# Fitting a minibinder to a PTS EIIB domain

The target was a PTS EIIB type-4 domain-containing protein from Gemmatimonadota, and the sequence used may represent just one of its domains.

Target sequence: MSVELFRIDDRLIHGQVVVGWGQPLGIAFIVLVDDDVRSSEWEQELYRMGVPPDVSVIFADVQEGIAQLAAWQADGRRGIVLTGDIGAMARLVEGTHAVETVNVGGIHFREGRRERLRYVYLSDAEAAALARLGEHGVEVTAQDVPTGRRVPLAELVT

Starting minibinder, 89 residues: DDEERFLRMLDRIRDALEFAVYEIKENEDEEEYEEYYEEFIEKFVRILMKGIRELFKENGNAPFPDDEDYEKLKEAAYKFVLEIIKEFL

This is the structural model for those sequences.
Amino acid sequence: MSVELFRIDDRLIHGQVVVGWGQPLGIAFIVLVDDDVRSSEWEQELYRMGVPPDVSVIFADVQEGIAQLAAWQADGRRGIVLTGDIGAMARLVEGTHAVETVNVGGIHFREGRRERLRYVYLSDAEAAALARLGEHGVEVTAQDVPTGRRVPLAELVT
Amino acid sequence: DDEERFLRMLDRIRDALEFAVYEIKENEDEEEYEEYYEEFIEKFVRILMKGIRELFKENGNAPFPDDEDYEKLKEAAYKFVLEIIKEFL
């Protein structure tokens, strides 16, 4: 009962995660699954500064995430698992077969992406990747903050 | 490339500063926050200098500049952080 949220958010750790989700869910730890951040001391220090001192931050690459997810889910504390992109989350889902729901947070505009929601921009390939998660039984919804509307997968991929 | 990585670093620092300023404004009287900003500025400058040093090392540009050049870079980093904080006040 420990990982309350699996979220894709291309800003990784920021106010929507810490205050928007972390406080209402009573989060005691955040796992940031990102290959680049895992090898970057300055980014780790930066993200740690943005999180309250009583919240633990764990940095992992995707392979470590696959290996450690069961331990995080067995933790007695509540947590969030974050990735910065759909691909990393898909690898985590496929590598563990233990993720039942995925929250889509902010994904910013970039060339080749089309607006799906005010806060979600996806290329056709990225939309197809989310659709494949749904086809494999993962409940995918977009929701920027807990009080916001939960947007079903169909609205993201059509 | 190195310029793109440097700009990404600055964007991440900017995002973190925005959030930090927001938290200070939510929890402190205006008259007291200058003292808190000084402490924040020093922390962020230290992180920025570490990030620059990591970029130097990854590009094979070791050693880091001498003490005089280091102090000039630190001073520029200080101004950068301060300008961002003022932008969000």

The site on the target included a helical stretch bearing E41, W42, E43, E45, L46, Y47 and M49, along with a second region around R11, H14 and V19. The binder faced it with helices 1 and 2. None of these binders was made or assayed, so all structures and outcomes are computed predictions. Each variant was built from the running best, initially the starting design, and compared with it.

## Along the target's W42 helix

The first variant combined R8Q and A16E in helix 1 with F44M in helix 2, and it ranked lower. Binder R8 had formed a salt bridge with target D36, A16 had touched target L46, and F44 had covered target L46 and M49. The variant could not be placed reliably, so its contacts were unknown. A lost ion pair, a charge beside leucine or a missing aromatic ring could each have contributed.

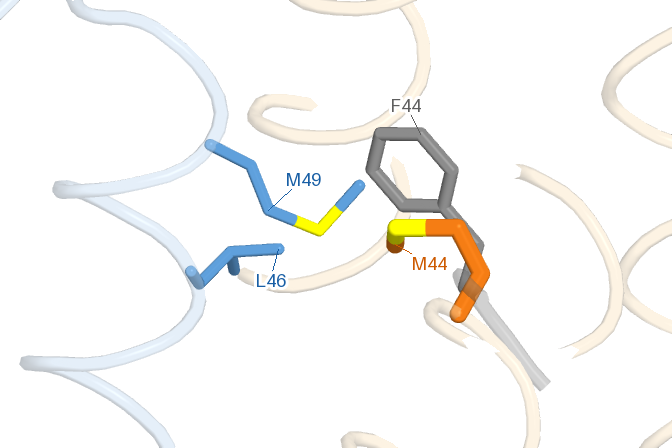
F44M near target L46 and M49, with the old side chain gray, the new one orange and target residues blue. These views use one predicted model apiece and draw its polar contacts as dashes; the text goes by what most predictions agree on, which may be fewer bonds.

K50M, in helix 2, was predicted to stabilize the complex. The lysine had formed a salt bridge with target E45, whereas methionine lay against target E41, W42 and E45. Binder E54 also gained contact with target S40. Exposed salt bridges compete with water, so covering the tryptophan and the glutamates' carbon stems was plausibly worth more. This variant became the running best.

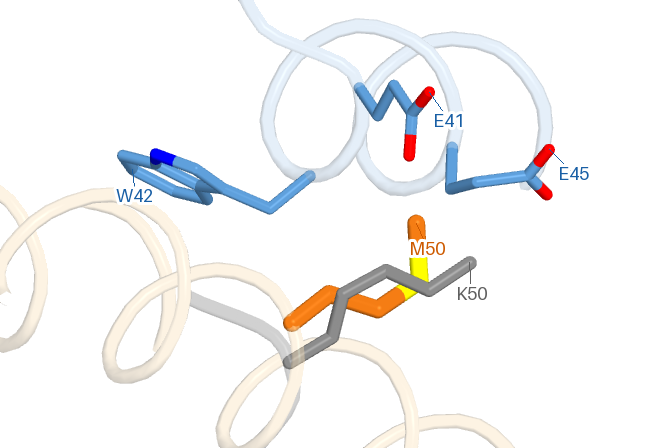
K50M beside target E41, W42 and E45.

Pairing I13A in helix 1 with P65K in a loop gave what was expected to be a far weaker binder. Binder I13 had rested against target W42 and L46, while P65 had no lasting contact. No dependable binding arrangement emerged. Either lost packing or a loosened loop might explain this, and neither mutation was kept.

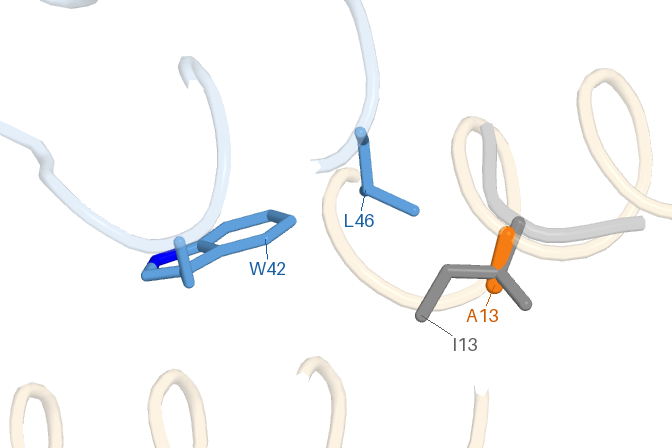
I13A with target W42 and L46.

M49Q, in the binder's helix 2, ranked far lower. This methionine, distinct from the target's M49, had made no persistent contact across the interface, and the variant's placement was uncertain. Contacts therefore did not explain the result, though a polar glutamine may have disturbed the binder's own packing.

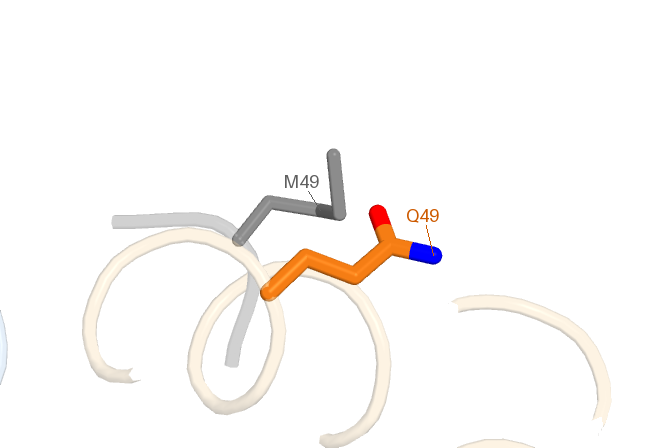
M49Q in the binder, with no target residue near enough to draw.

Together, R12I and V21A in helix 1 were predicted to diminish binding sharply. Binder R12 had leaned on target W42, paired with E43 and hydrogen-bonded to Y47, while binder V21 had no regular target partner. Without a trustworthy model of the complex, losing arginine's polar bonds could not be separated from a possible cost to the fold of shrinking valine. The running best still carried only K50M.

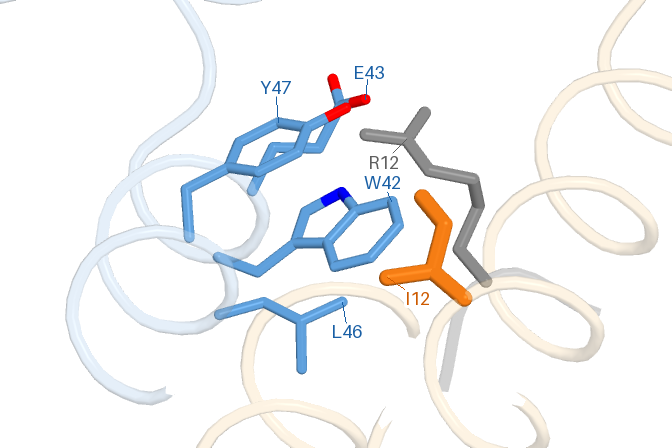
R12I, overlaid on the earlier design's pose, with target W42, E43, L46 and Y47.

## Around the margins of the interface

L55I, in helix 2, left the ranking about the same and was not adopted. Neither isomer consistently touched the target. Elsewhere, binder R46 gained a salt bridge with target E45 and binder I13 lost contact with target W42, changes that may have offset each other.

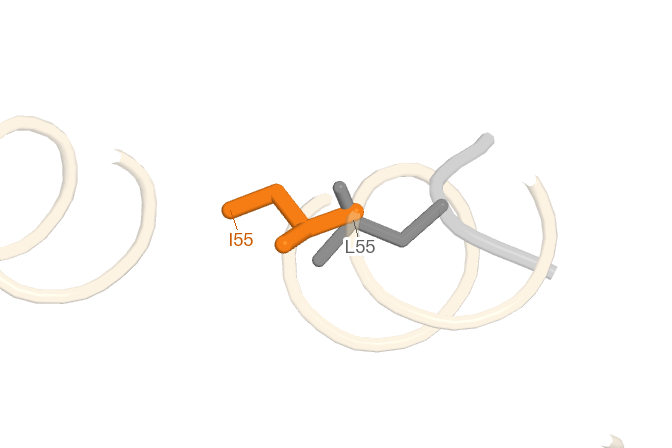
L55I, with no target residue within drawing distance.

Combining L55I with R5E in helix 1 and L48M in helix 2 was predicted to boost binding. None of these positions steadily contacted the target before or after, and binder I13 again parted from target W42, so the contacts offered no explanation. Because L55I alone had been neutral, the gain presumably required at least one of its companions. All three were carried forward.

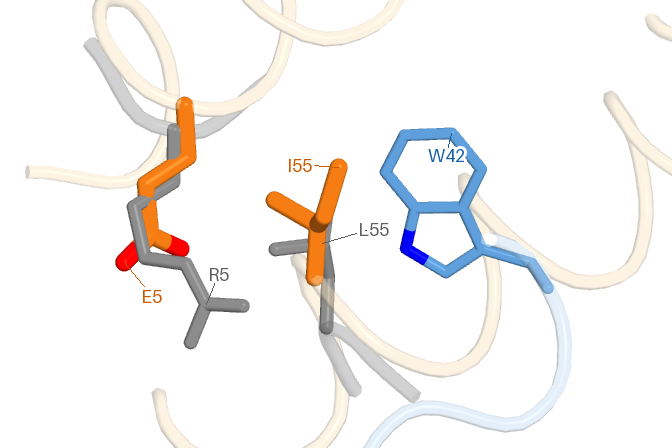
L55I and R5E shown with target W42.

## The surface from target S40 to M49

A variant with E23A in helix 1 and F44W in helix 2 was predicted to destabilize the complex and was dropped. Alanine lost the glutamate's glancing contact with target V19, while tryptophan retained phenylalanine's partners, target L46 and M49. However, binder I13 separated from target L46, binder I47 left target W42, and binder D15 lost its salt bridge to target R11. The larger ring may have shifted the helices, although E23A could have shared responsibility.

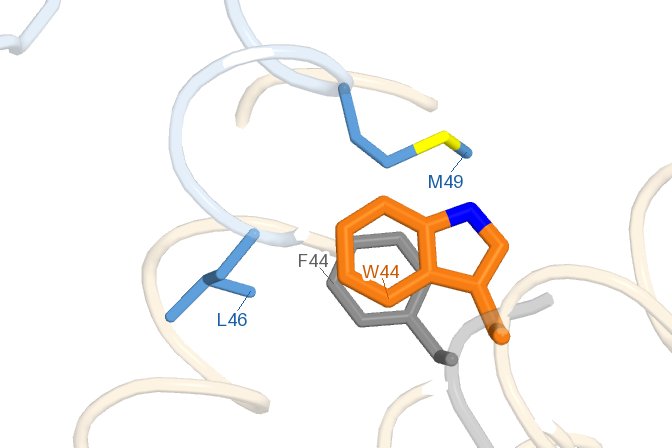
F44W against target L46 and M49.

With I13L in helix 1 and R46L and E54L in helix 2, the design ranked far lower. Binder I13 had touched target L46, and binder R46 had paired with target E45. Despite lying near the like-charged target E41, binder E54 had hydrogen-bonded to target S40 and the backbone of E41 and W42, and had rested against W42. Leucine side chains cannot supply those polar bonds, which may be why no reliable complex was modelled. All three mutations were discarded.

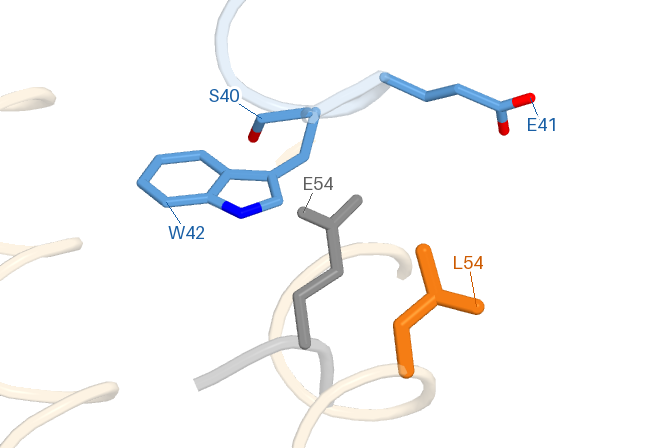
E54L near target S40, E41 and W42.

R12I in helix 1, this time with F40I in helix 2, yielded what was expected to be a stronger binder. Isoleucine 12 exchanged arginine's polar bonds for nonpolar contact with target W42, L46 and Y47, while position 40 lost its contact with target M49. Binder E5 reached target W42, R8 hydrogen-bonded to target Y47, and D15 met target H14. Meanwhile, binder A16, F19 and I47 lost contact with target L46, G15 and W42, respectively.

Isoleucine plausibly suited this hydrophobic patch, and its earlier poor showing may have reflected V21A or the different background. Neither mutation was isolated, and both entered the running best.

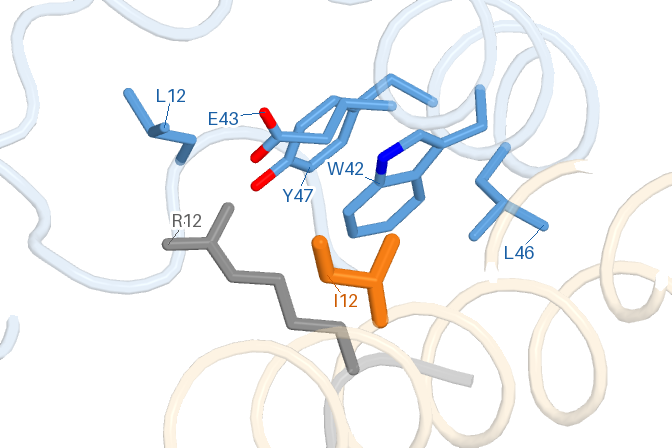
R12I among target L12, W42, E43, L46 and Y47.

## The target's R11 loop and L46 patch

D15T in helix 1 plus F44Q in helix 2 was predicted to destabilize the complex greatly. Binder D15 had paired with target R11 and touched H14, while binder F44 had covered target L46 and M49. The new contacts could not be established, but threonine lacks aspartate's charge and glutamine is a poor substitute for a nonpolar ring. Either could have mattered, and neither was retained.

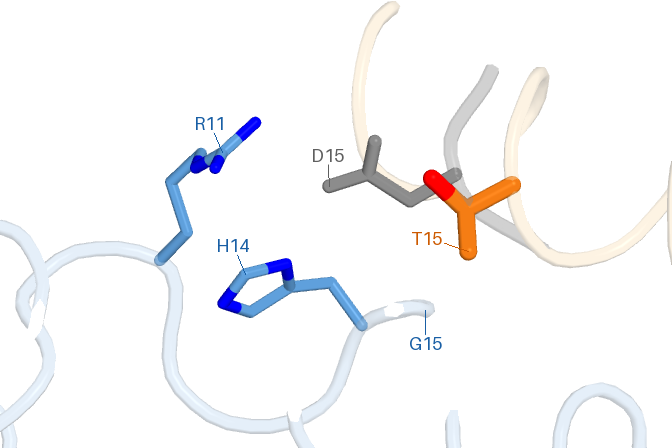
D15T beside target R11, H14 and G15.

On its own, I13A in helix 1 ranked far higher and became part of the running best. Alanine still touched target L46, as isoleucine had. Binder R8 settled against target E43, binder E5 lost its packing against target W42, and binder E54 approached the like-charged target E41.

These shifts did not readily explain so large a gain. With I12 now covering the patch, a smaller neighbor may have let the helix seat better. The earlier I13A variant had contained both R12 and P65K, illustrating why a result for a combination need not hold for each of its parts.

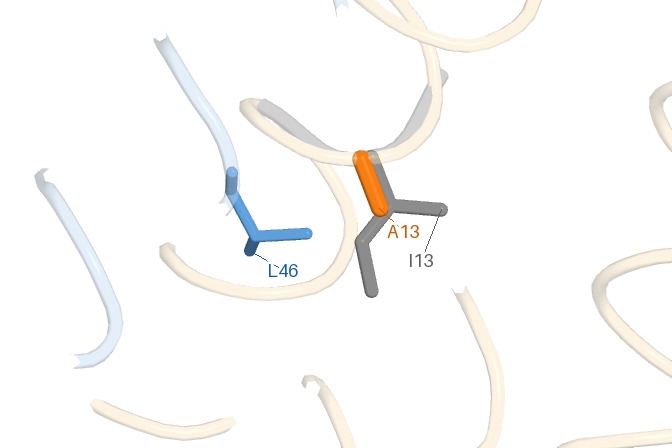
I13A next to target L46.

R8K in helix 1 with E39S in helix 2 made little difference to predicted binding, and the pair was set aside. Lysine preserved arginine's packing and salt bridge with target E43, suggesting that either positive side chain could serve. Position 39 had no stable target contact in either form.

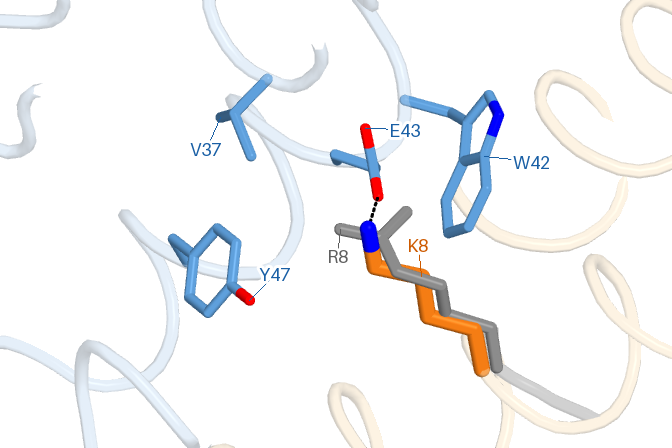
R8K with target V37, W42, E43 and Y47.

The single helix 2 mutation F44R was predicted to diminish binding severely. Phenylalanine had lain across target L46 and M49, whereas the arginine variant had no convincing placement. A charge probably fitted badly against these nonpolar residues. Variants with methionine, tryptophan or glutamine here had also ranked lower, but only this one isolated the position.

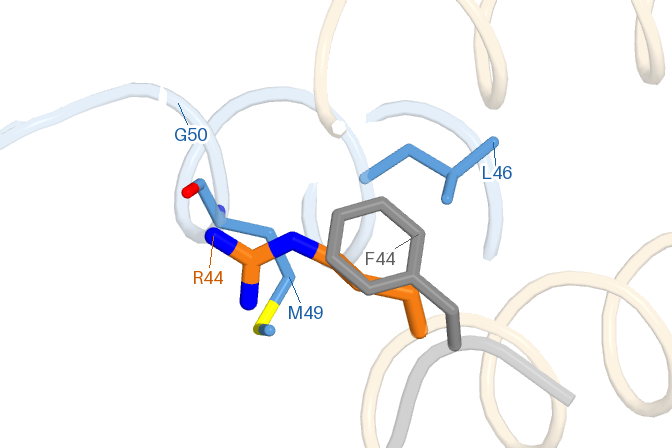
F44R, superimposed on the earlier design's pose, with target L46, M49 and G50.

E5K in helix 1 and F56Y in helix 2 together ranked about level with the running best and were not kept. Position 5 only grazed target W42 with either charge, and neither ring at position 56 engaged the target consistently, in keeping with peripheral roles.

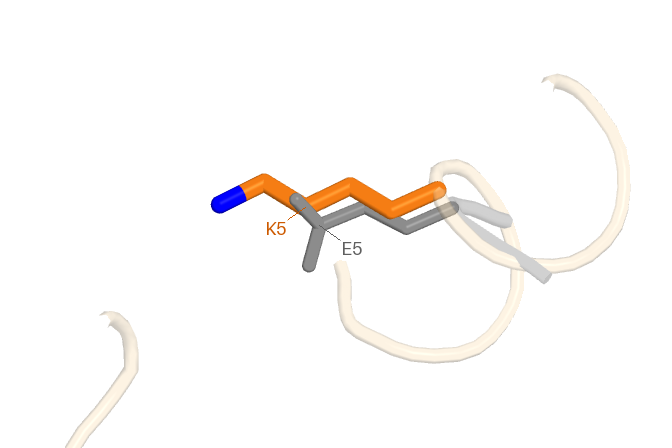
E5K, with no target residue close enough to show.

## The whole interface

The best design overall carried R5E, R12I, I13A, F40I, L48M, K50M and L55I. It ranked far higher than the start, and its interface was predicted with confidence.

Final sequence: DDEEEFLRMLDIARDALEFAVYEIKENEDEEEYEEYYEEIIEKFVRIMMMGIREIFKENGNAPFPDDEDYEKLKEAAYKFVLEIIKEFL

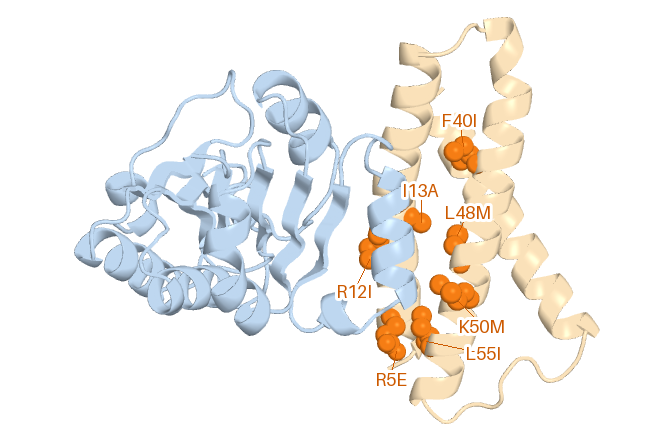
The final complex, with the target pale blue, the binder pale orange and side chains that differ from the start as orange spheres.

The predictions favored a nonpolar face over target W42, L46 and M49. In the binder, that meant phenylalanine at 44, methionine at 50 and isoleucine at 12 beside a small alanine at 13, supported by M9, A16, I47 and I55. Binder F19 and Y22 extended the face to target V19, although neither was varied.

Around that face, the favored designs kept a positive side chain at binder position 8 for target E43, aspartate at 15 for target R11, and glutamate at 54 beside target W42, though the last two were only changed alongside other mutations. The predictions argued against a charged replacement for binder F44, against glutamine in place of the binder's own M49 and, more tentatively, against a charge at binder position 16 or leucines replacing the polar residues at 46 and 54.